The binder covers a mostly helical surface of a HEPN domain protein from Methanobrevibacter, along with an adjoining lysine-rich loop. Charged and polar side chains dominate this surface, with a few hydrophobic ones among them. The binder, a 91-residue miniprotein, meets it with helices 1 and 4. Every structure and binding outcome described here is computed rather than measured.

Target sequence: MNMDEVNGYMDLAVEELSMAQILFDAGKYRGSVTHSYYAMFDAAKALLLMHDFVSKKHDTILTQFSKDYVLEDDFSQDIYQHYSDAKKLRRKSSYDFTVNFNKQEALDCLVHAEEFIAEARRFL

Starting binder: MSERKKKWLDSLIPEIKEQMSDDPELVELLDNYAKNKDLDGLLKIAEHLVKLAKETEDEDEKEQIKAQIGAIAEAAKNESPYYLELAAEVQ

The two are predicted to dock like this:
Amino acid sequence: MNMDEVNGYMDLAVEELSMAQILFDAGKYRGSVTHSYYAMFDAAKALLLMHDFVSKKHDTILTQFSKDYVLEDDFSQDIYQHYSDAKKLRRKSSYDFTVNFNKQEALDCLVHAEEFIAEARRFL
Amino acid sequence: MSERKKKWLDSLIPEIKEQMSDDPELVELLDNYAKNKDLDGLLKIAEHLVKLAKETEDEDEKEQIKAQIGAIAEAAKNESPYYLELAAEVQ
Repeated sequence: MNMDEVNGYMDLAVEELSMAQILFDAGKYRGSVTHSYYAMFDAAKALLLMHDFVSKKHDTILTQFSKDYVLEDDFSQDIYQHYSDAKKLRRKSSYDFTVNFNKQEALDCLVHAEEFIAEARRFL
Repeated sequence: MSERKKKWLDSLIPEIKEQMSDDPELVELLDNYAKNKDLDGLLKIAEHLVKLAKETEDEDEKEQIKAQIGAIAEAAKNESPYYLELAAEVQ
């Protein structure tokens, strides 16, 4: 286990969250949602690296994270659902340029990313 | 199967369906499981995923399918040791 790499992914997660906040404050809600998702994605990668699991696929990381941390440990199912829901939003917007997010949707996603990172830190 | 594992599995099945939405045979198996909640249906899903993992050449897709199999196997391992054997078959 390489804690420098684990901490590196957590640092990236925090950087993504910072970017999501900046974009939200600028009224760039699509970008804010995207970076909120990547904050959760990077935190999930950090936790999976604690189990020596590495992948570049979004779906693989989500499924493995759910097994290792929600089923086999005590990561909150509700907070995990925020990450799962955000992945669906990101995929939907990637296929359809007409998909837009309002302020409340972007704010919810940002708050969910903060909650996810806080829950993830319990396992470090 | 415990209620906690059943609830967790209820959240997993729709996620697999979304991930594998362009396999209509698998989608049907997943829909039948969501309706019936039966171990025979769950086994059919796992066996279908093992077949796909063996057939796929794309390492990233194979990795995704292995994760799906591993998740099902971990939830169902106390119902039959066969689930762990299926997961081991593709590791």

On binder helix 1, Arg4 and Trp8 lie against target Ser66 to Leu71, while Ser11, Glu15, Glu18 and Gln19 reach target residues including Thr63, Gln77, Ser84 and Arg91. Binder helix 4 runs from Asp60, beside target Lys56 and Lys57, to Glu74, beside target Glu72. Each mutant is built on the running best, initially the starting design, and compared with it.

Gln64His gives a much worse predicted binder. On helix 4, the glutamine hydrogen-bonds to target Lys57 and rests against target Asp59. Histidine touches both but loses the hydrogen bond, and binder Glu15 loses its salt bridge to target Lys87. The rigid ring may fit here less readily than a flexible chain.

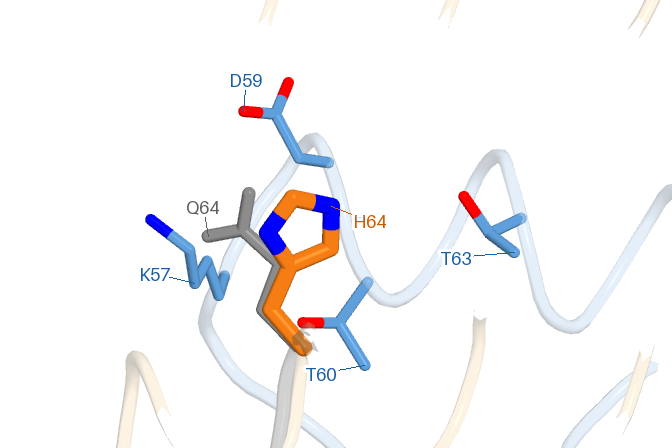
Gln64His beside target Lys57, Asp59, Thr60 and Thr63, with the old side chain gray, the new one orange and target residues blue. Each close-up shows one of several predicted models, with close polar atoms joined by dashes; a bond that most other predictions lack is treated as absent in the text.

Should the binder carry Trp8Val and Asp60Trp, its predicted affinity will fall sharply. The Trp8 indole lies across target Ser66, Lys67, Val70 and Leu71 and hydrogen-bonds to Ser66, whereas valine reaches only Val70 and Leu71. Tryptophan at binder position 60 stays against target Lys57 but forfeits the salt bridge to Lys56. Either loss could contribute.

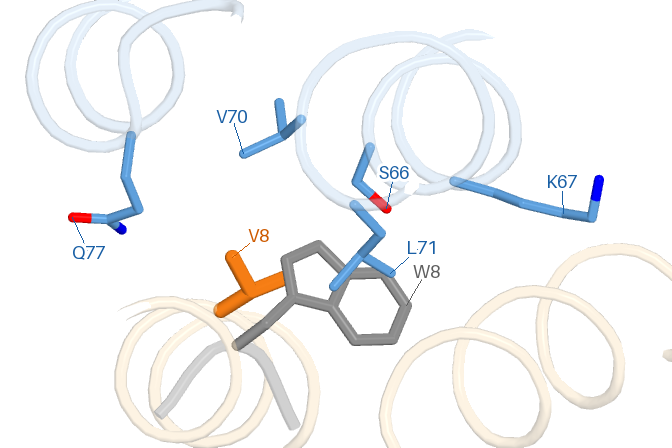
Trp8Val with target Ser66, Lys67, Val70, Leu71 and Gln77.

The mutant with Arg4Val and Glu74Arg is classed by the prediction as strongly affinity-reducing. Valine cannot supply the hydrogen bond from Arg4 to the backbone of target Leu71, and arginine at binder position 74 would bring positive charge near target Lys67. The binder can no longer be placed reliably, so these explanations remain inferences.

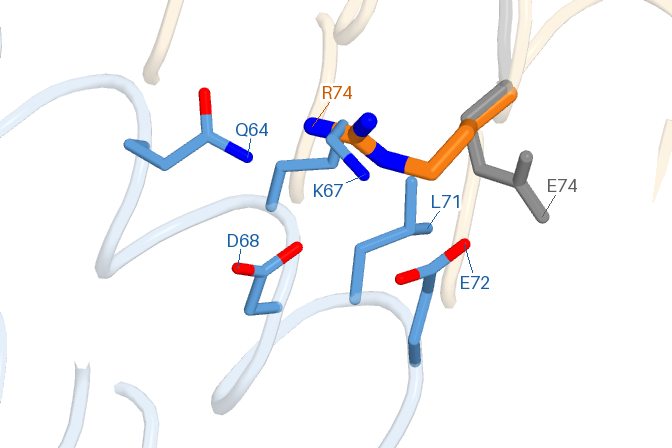
Glu74Arg, laid onto the earlier design's pose, near target Gln64, Lys67, Asp68, Leu71 and Glu72.

Ser11Gly raises the modelled affinity. The serine hydrogen-bonds to target Gln77, while glycine makes no lasting contact. One turn along helix 1, however, Glu15 leaves target Leu62, Lys87 and the like-charged Asp59, and now packs against and hydrogen-bonds to target Tyr80. Removing the serine side chain may let the helix settle more favorably. This mutant becomes the running best.

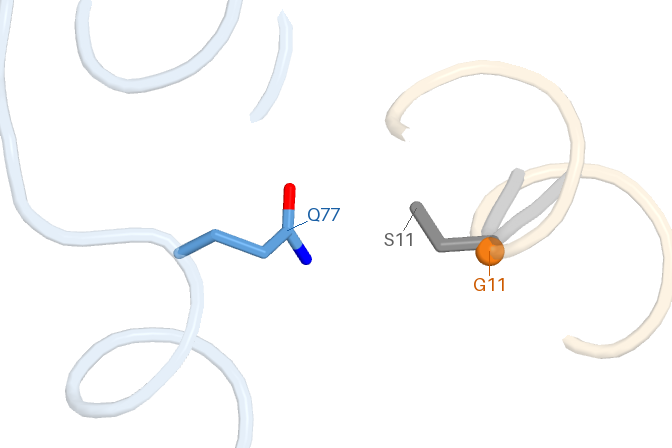
Ser11Gly opposite target Gln77.

According to the model, Glu18Asp likely has little effect on binding. Both acids form a salt bridge from helix 1 to target Arg91, whose long side chain can presumably accommodate a shorter partner. The running best keeps Glu18.

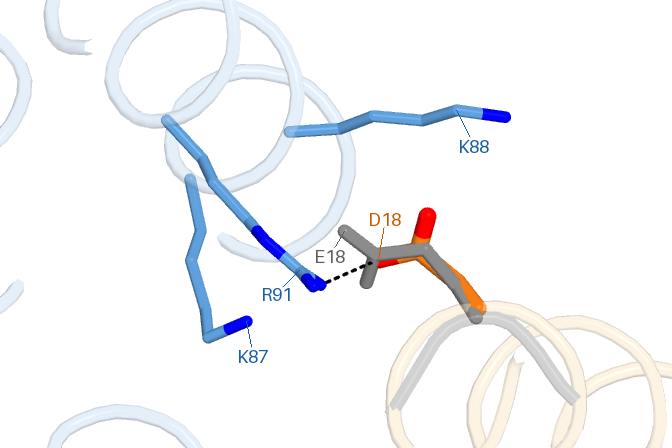
Glu18Asp near target Lys87, Lys88 and Arg91.

Glu15Ile makes a far poorer binder in the prediction. Isoleucine still lies against target Tyr80 but cannot form the glutamate's hydrogen bonds to Tyr80 and Ser84. Hydrophobic contact apparently does not replace a polar partner for these hydroxyl groups.

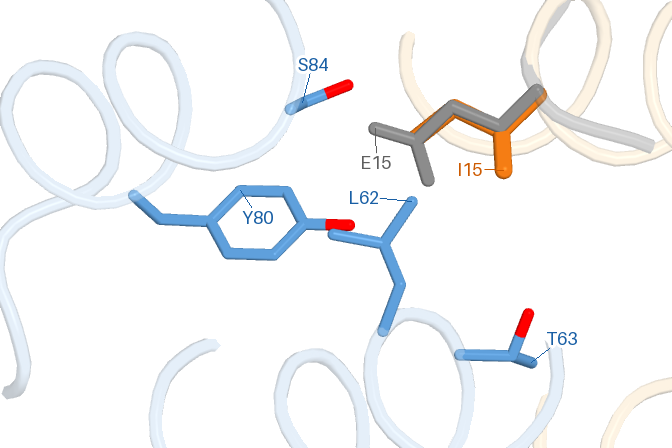
Glu15Ile among target Leu62, Thr63, Tyr80 and Ser84.

With Arg4Met and Glu15Gln, the binder's affinity is expected to drop steeply. In the running best, Arg4 hydrogen-bonds to the backbone of target Val70, Leu71 and Asp73, while methionine merely rests on Leu71. Glutamine keeps the hydrogen bonds to target Tyr80 and Ser84 but gives up the charge and the packing against Tyr80. The lost arginine bonds are a plausible cause, though the glutamine may share responsibility.

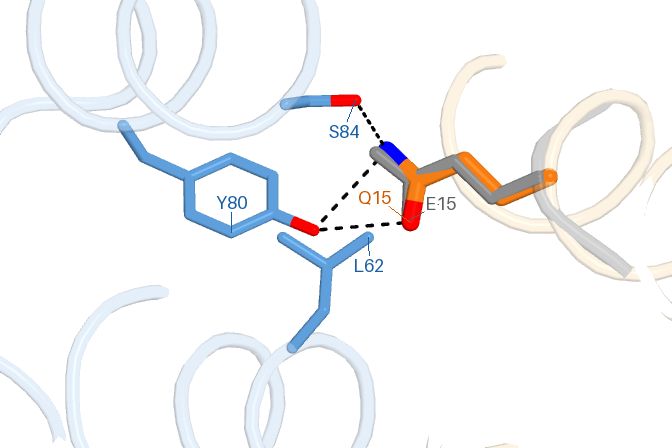
Glu15Gln with target Leu62, Tyr80 and Ser84.

The pair Arg4Asp and Gln19Phe is computed to be strongly affinity-reducing, and no dependable binding arrangement emerges. Aspartate would face backbone carbonyls that favor a hydrogen-bond donor. Further along helix 1, phenylalanine would remove the hydrogen bond from Gln19 to target Thr63 and put a nonpolar ring beside target Asp59. Their separate effects are unknown.

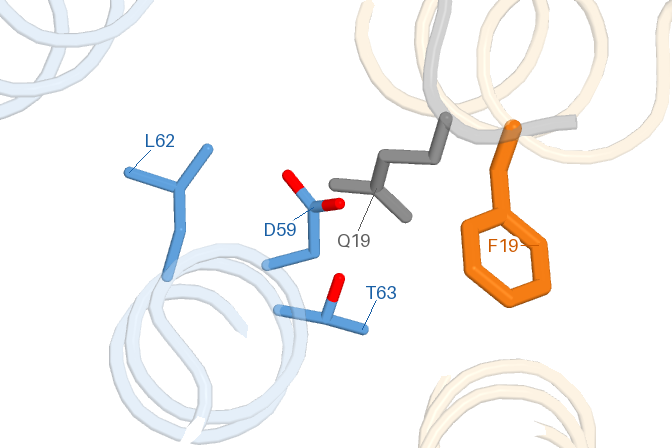
Gln19Phe near target Asp59, Leu62 and Thr63.

Trp8Ala with Glu18Asp greatly lowers predicted affinity. Of the tryptophan's target partners, alanine retains only Leu71, and binder Glu15 also parts from target Tyr80. Asp18 keeps the salt bridge to target Arg91. Because Glu18Asp alone is about neutral, losing the indole is the likely cause.

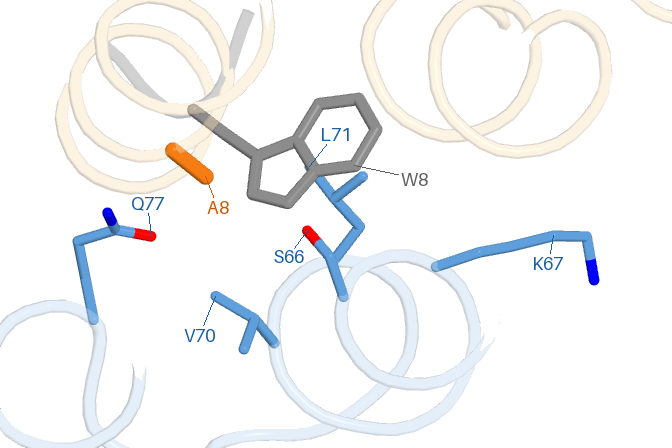
Trp8Ala with target Ser66, Lys67, Val70, Leu71 and Gln77.

The model indicates that Glu15Ala with Glu74Asp likely diminishes binding a great deal. Alanine loses the hydrogen bonds to target Tyr80 and Ser84 and only grazes the surface. On helix 4, Asp74 gains a salt bridge to target Lys67, but leaves Leu71 and stays near the like-charged Glu72. Whatever that bridge contributes, it does not rescue the pair.

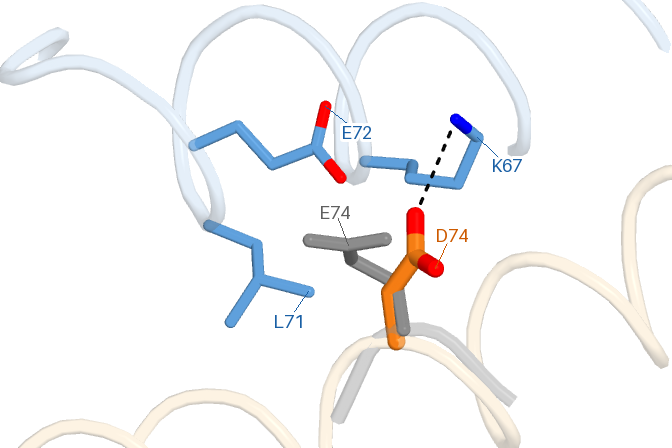
Glu74Asp beside target Lys67, Leu71 and Glu72.

Glu63Ile with Ala67Asp yields a much weaker predicted binder, with no reliable position on the target. Binder Glu63 hydrogen-bonds to target Ser55 and lies against target Thr60, and isoleucine cannot make that bond. Binder Ala67 sits against target Thr63, where aspartate would probably bury a charge in a tight space.

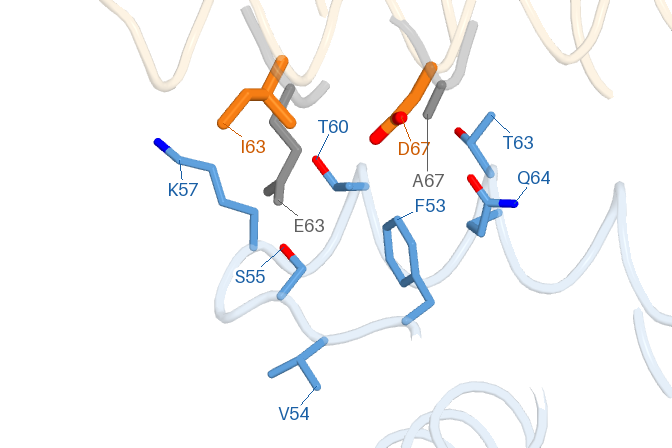
Ala67Asp and Glu63Ile near target Phe53, Val54, Ser55, Lys57, Thr60, Thr63 and Gln64.

Should the binder carry Asp60Trp and Ala75Val, its modelled affinity will fall. Tryptophan lies against target Lys56, but the salt bridge and the contact with target Lys57 disappear. Valine makes fuller contact with target Leu71 than alanine does, while binder Arg4 loses its hydrogen bond to the backbone of target Val70. The added packing seems not to offset the polar losses.

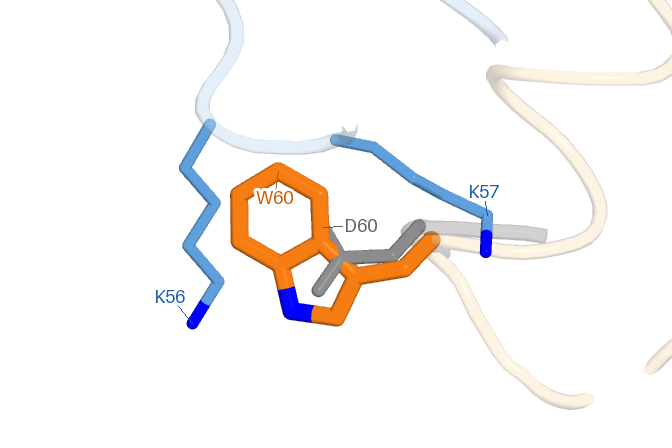
Asp60Trp beside target Lys56 and Lys57.

The mutant Glu15Tyr falls in the strongly affinity-reducing class of predictions, and its placement on the target is uncertain. Tyrosine can hydrogen-bond, but its bulky, neutral ring probably cannot reproduce the glutamate's fit against target Tyr80 and Ser84.

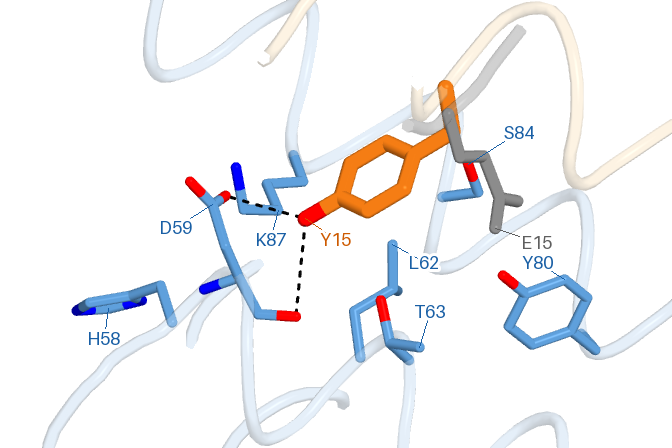
Glu15Tyr among target His58, Asp59, Leu62, Thr63, Tyr80, Ser84 and Lys87.

Ala71Trp sharply lowers the computed affinity. The alanine's methyl group on helix 4 rests against target Lys67, and with tryptophan the model finds no convincing complex. The helices probably approach too closely here to admit an indole.

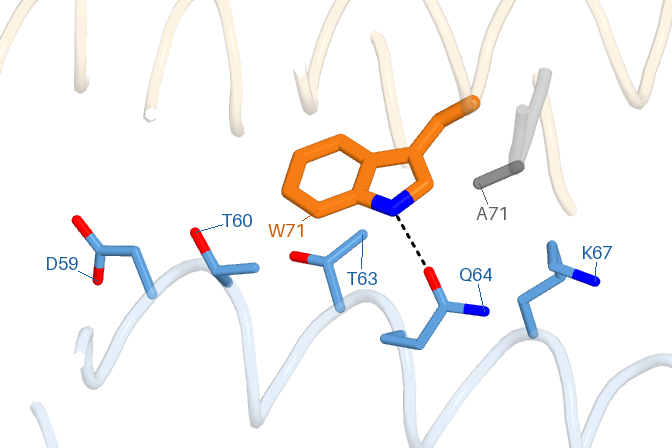
Ala71Trp near target Asp59, Thr60, Thr63, Gln64 and Lys67.

From the model, Glu15Ser with Asp60Phe likely weakens binding severely. Serine appears too short to reach target Tyr80 and Ser84, and just brushes Leu62. Phenylalanine loses the salt bridge to target Lys56 and only skims the loop. Both ends of this pair shed polar contacts, so neither can be singled out.

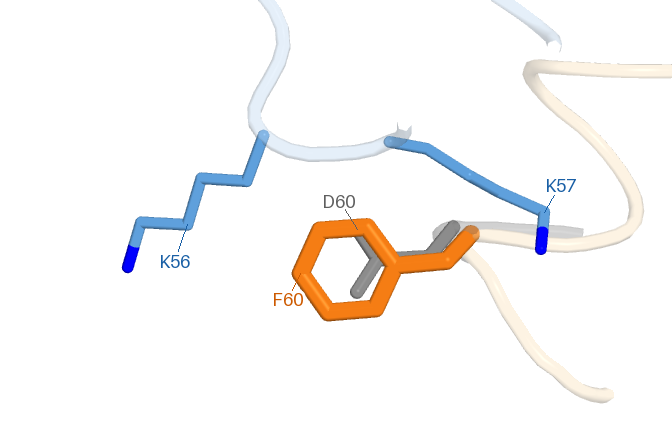
Asp60Phe beside target Lys56 and Lys57.

Gln64Leu with Glu74Ser gives a better predicted binder. In the running best, binder Gln64 rests against target Asp59 without a hydrogen bond, so leucine can keep that contact at little apparent cost. Serine stays against target Lys67, lets go of Leu71, and replaces a like-charge approach to target Glu72 with a hydrogen bond. Relief of that repulsion is a reasonable explanation, but neither mutation is tested alone. Both are carried forward.

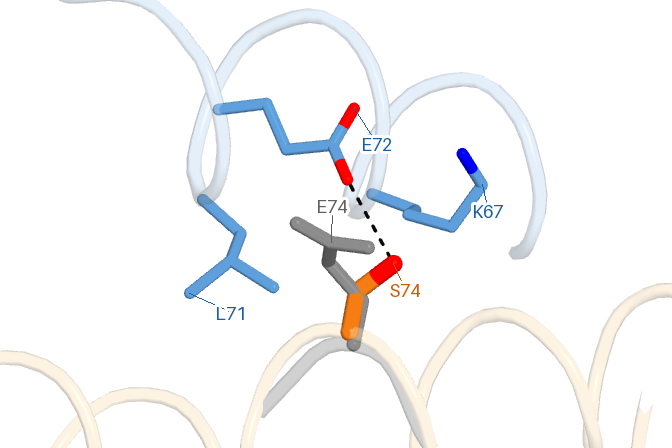
Glu74Ser beside target Lys67, Leu71 and Glu72.

The best design overall combines Ser11Gly, Gln64Leu and Glu74Ser. It is predicted to bind far better than the starting design, and its interface is modelled with confidence.

Final binder: MSERKKKWLDGLIPEIKEQMSDDPELVELLDNYAKNKDLDGLLKIAEHLVKLAKETEDEDEKELIKAQIGAIASAAKNESPYYLELAAEVQ

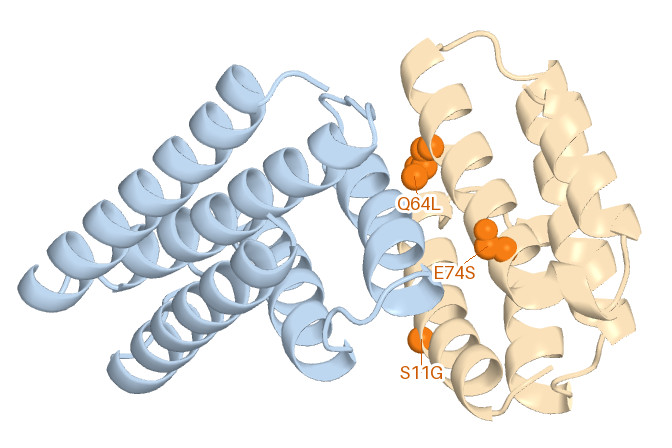
The final complex, with the target pale blue, the binder pale orange and side chains that differ from the start shown as orange spheres.

On binder helix 1, the predictions favor tryptophan at position 8, covering target Ser66 to Leu71, and glutamate at position 15, hydrogen-bonding to target Tyr80 and Ser84. Glycine is preferred to serine at position 11, and either acid serves at position 18. Arg4, a donor to the target backbone, and Gln19, a partner for target Thr63, appear worth keeping, although they are changed only in paired mutants.

On binder helix 4, the predictions favor a small residue at position 71 and probably at 67, with Asp60 facing the target's loop lysines and Glu63 reaching target Ser55. Leucine at 64 together with a small, neutral serine at 74 suits the surface around target Asp59 and Glu72. They argue against shrinking Trp8, putting histidine at 64, crowding the closely packed alanines, and trading hydrogen-bonding or charged side chains at positions 4, 15 and 60 for hydrophobic ones.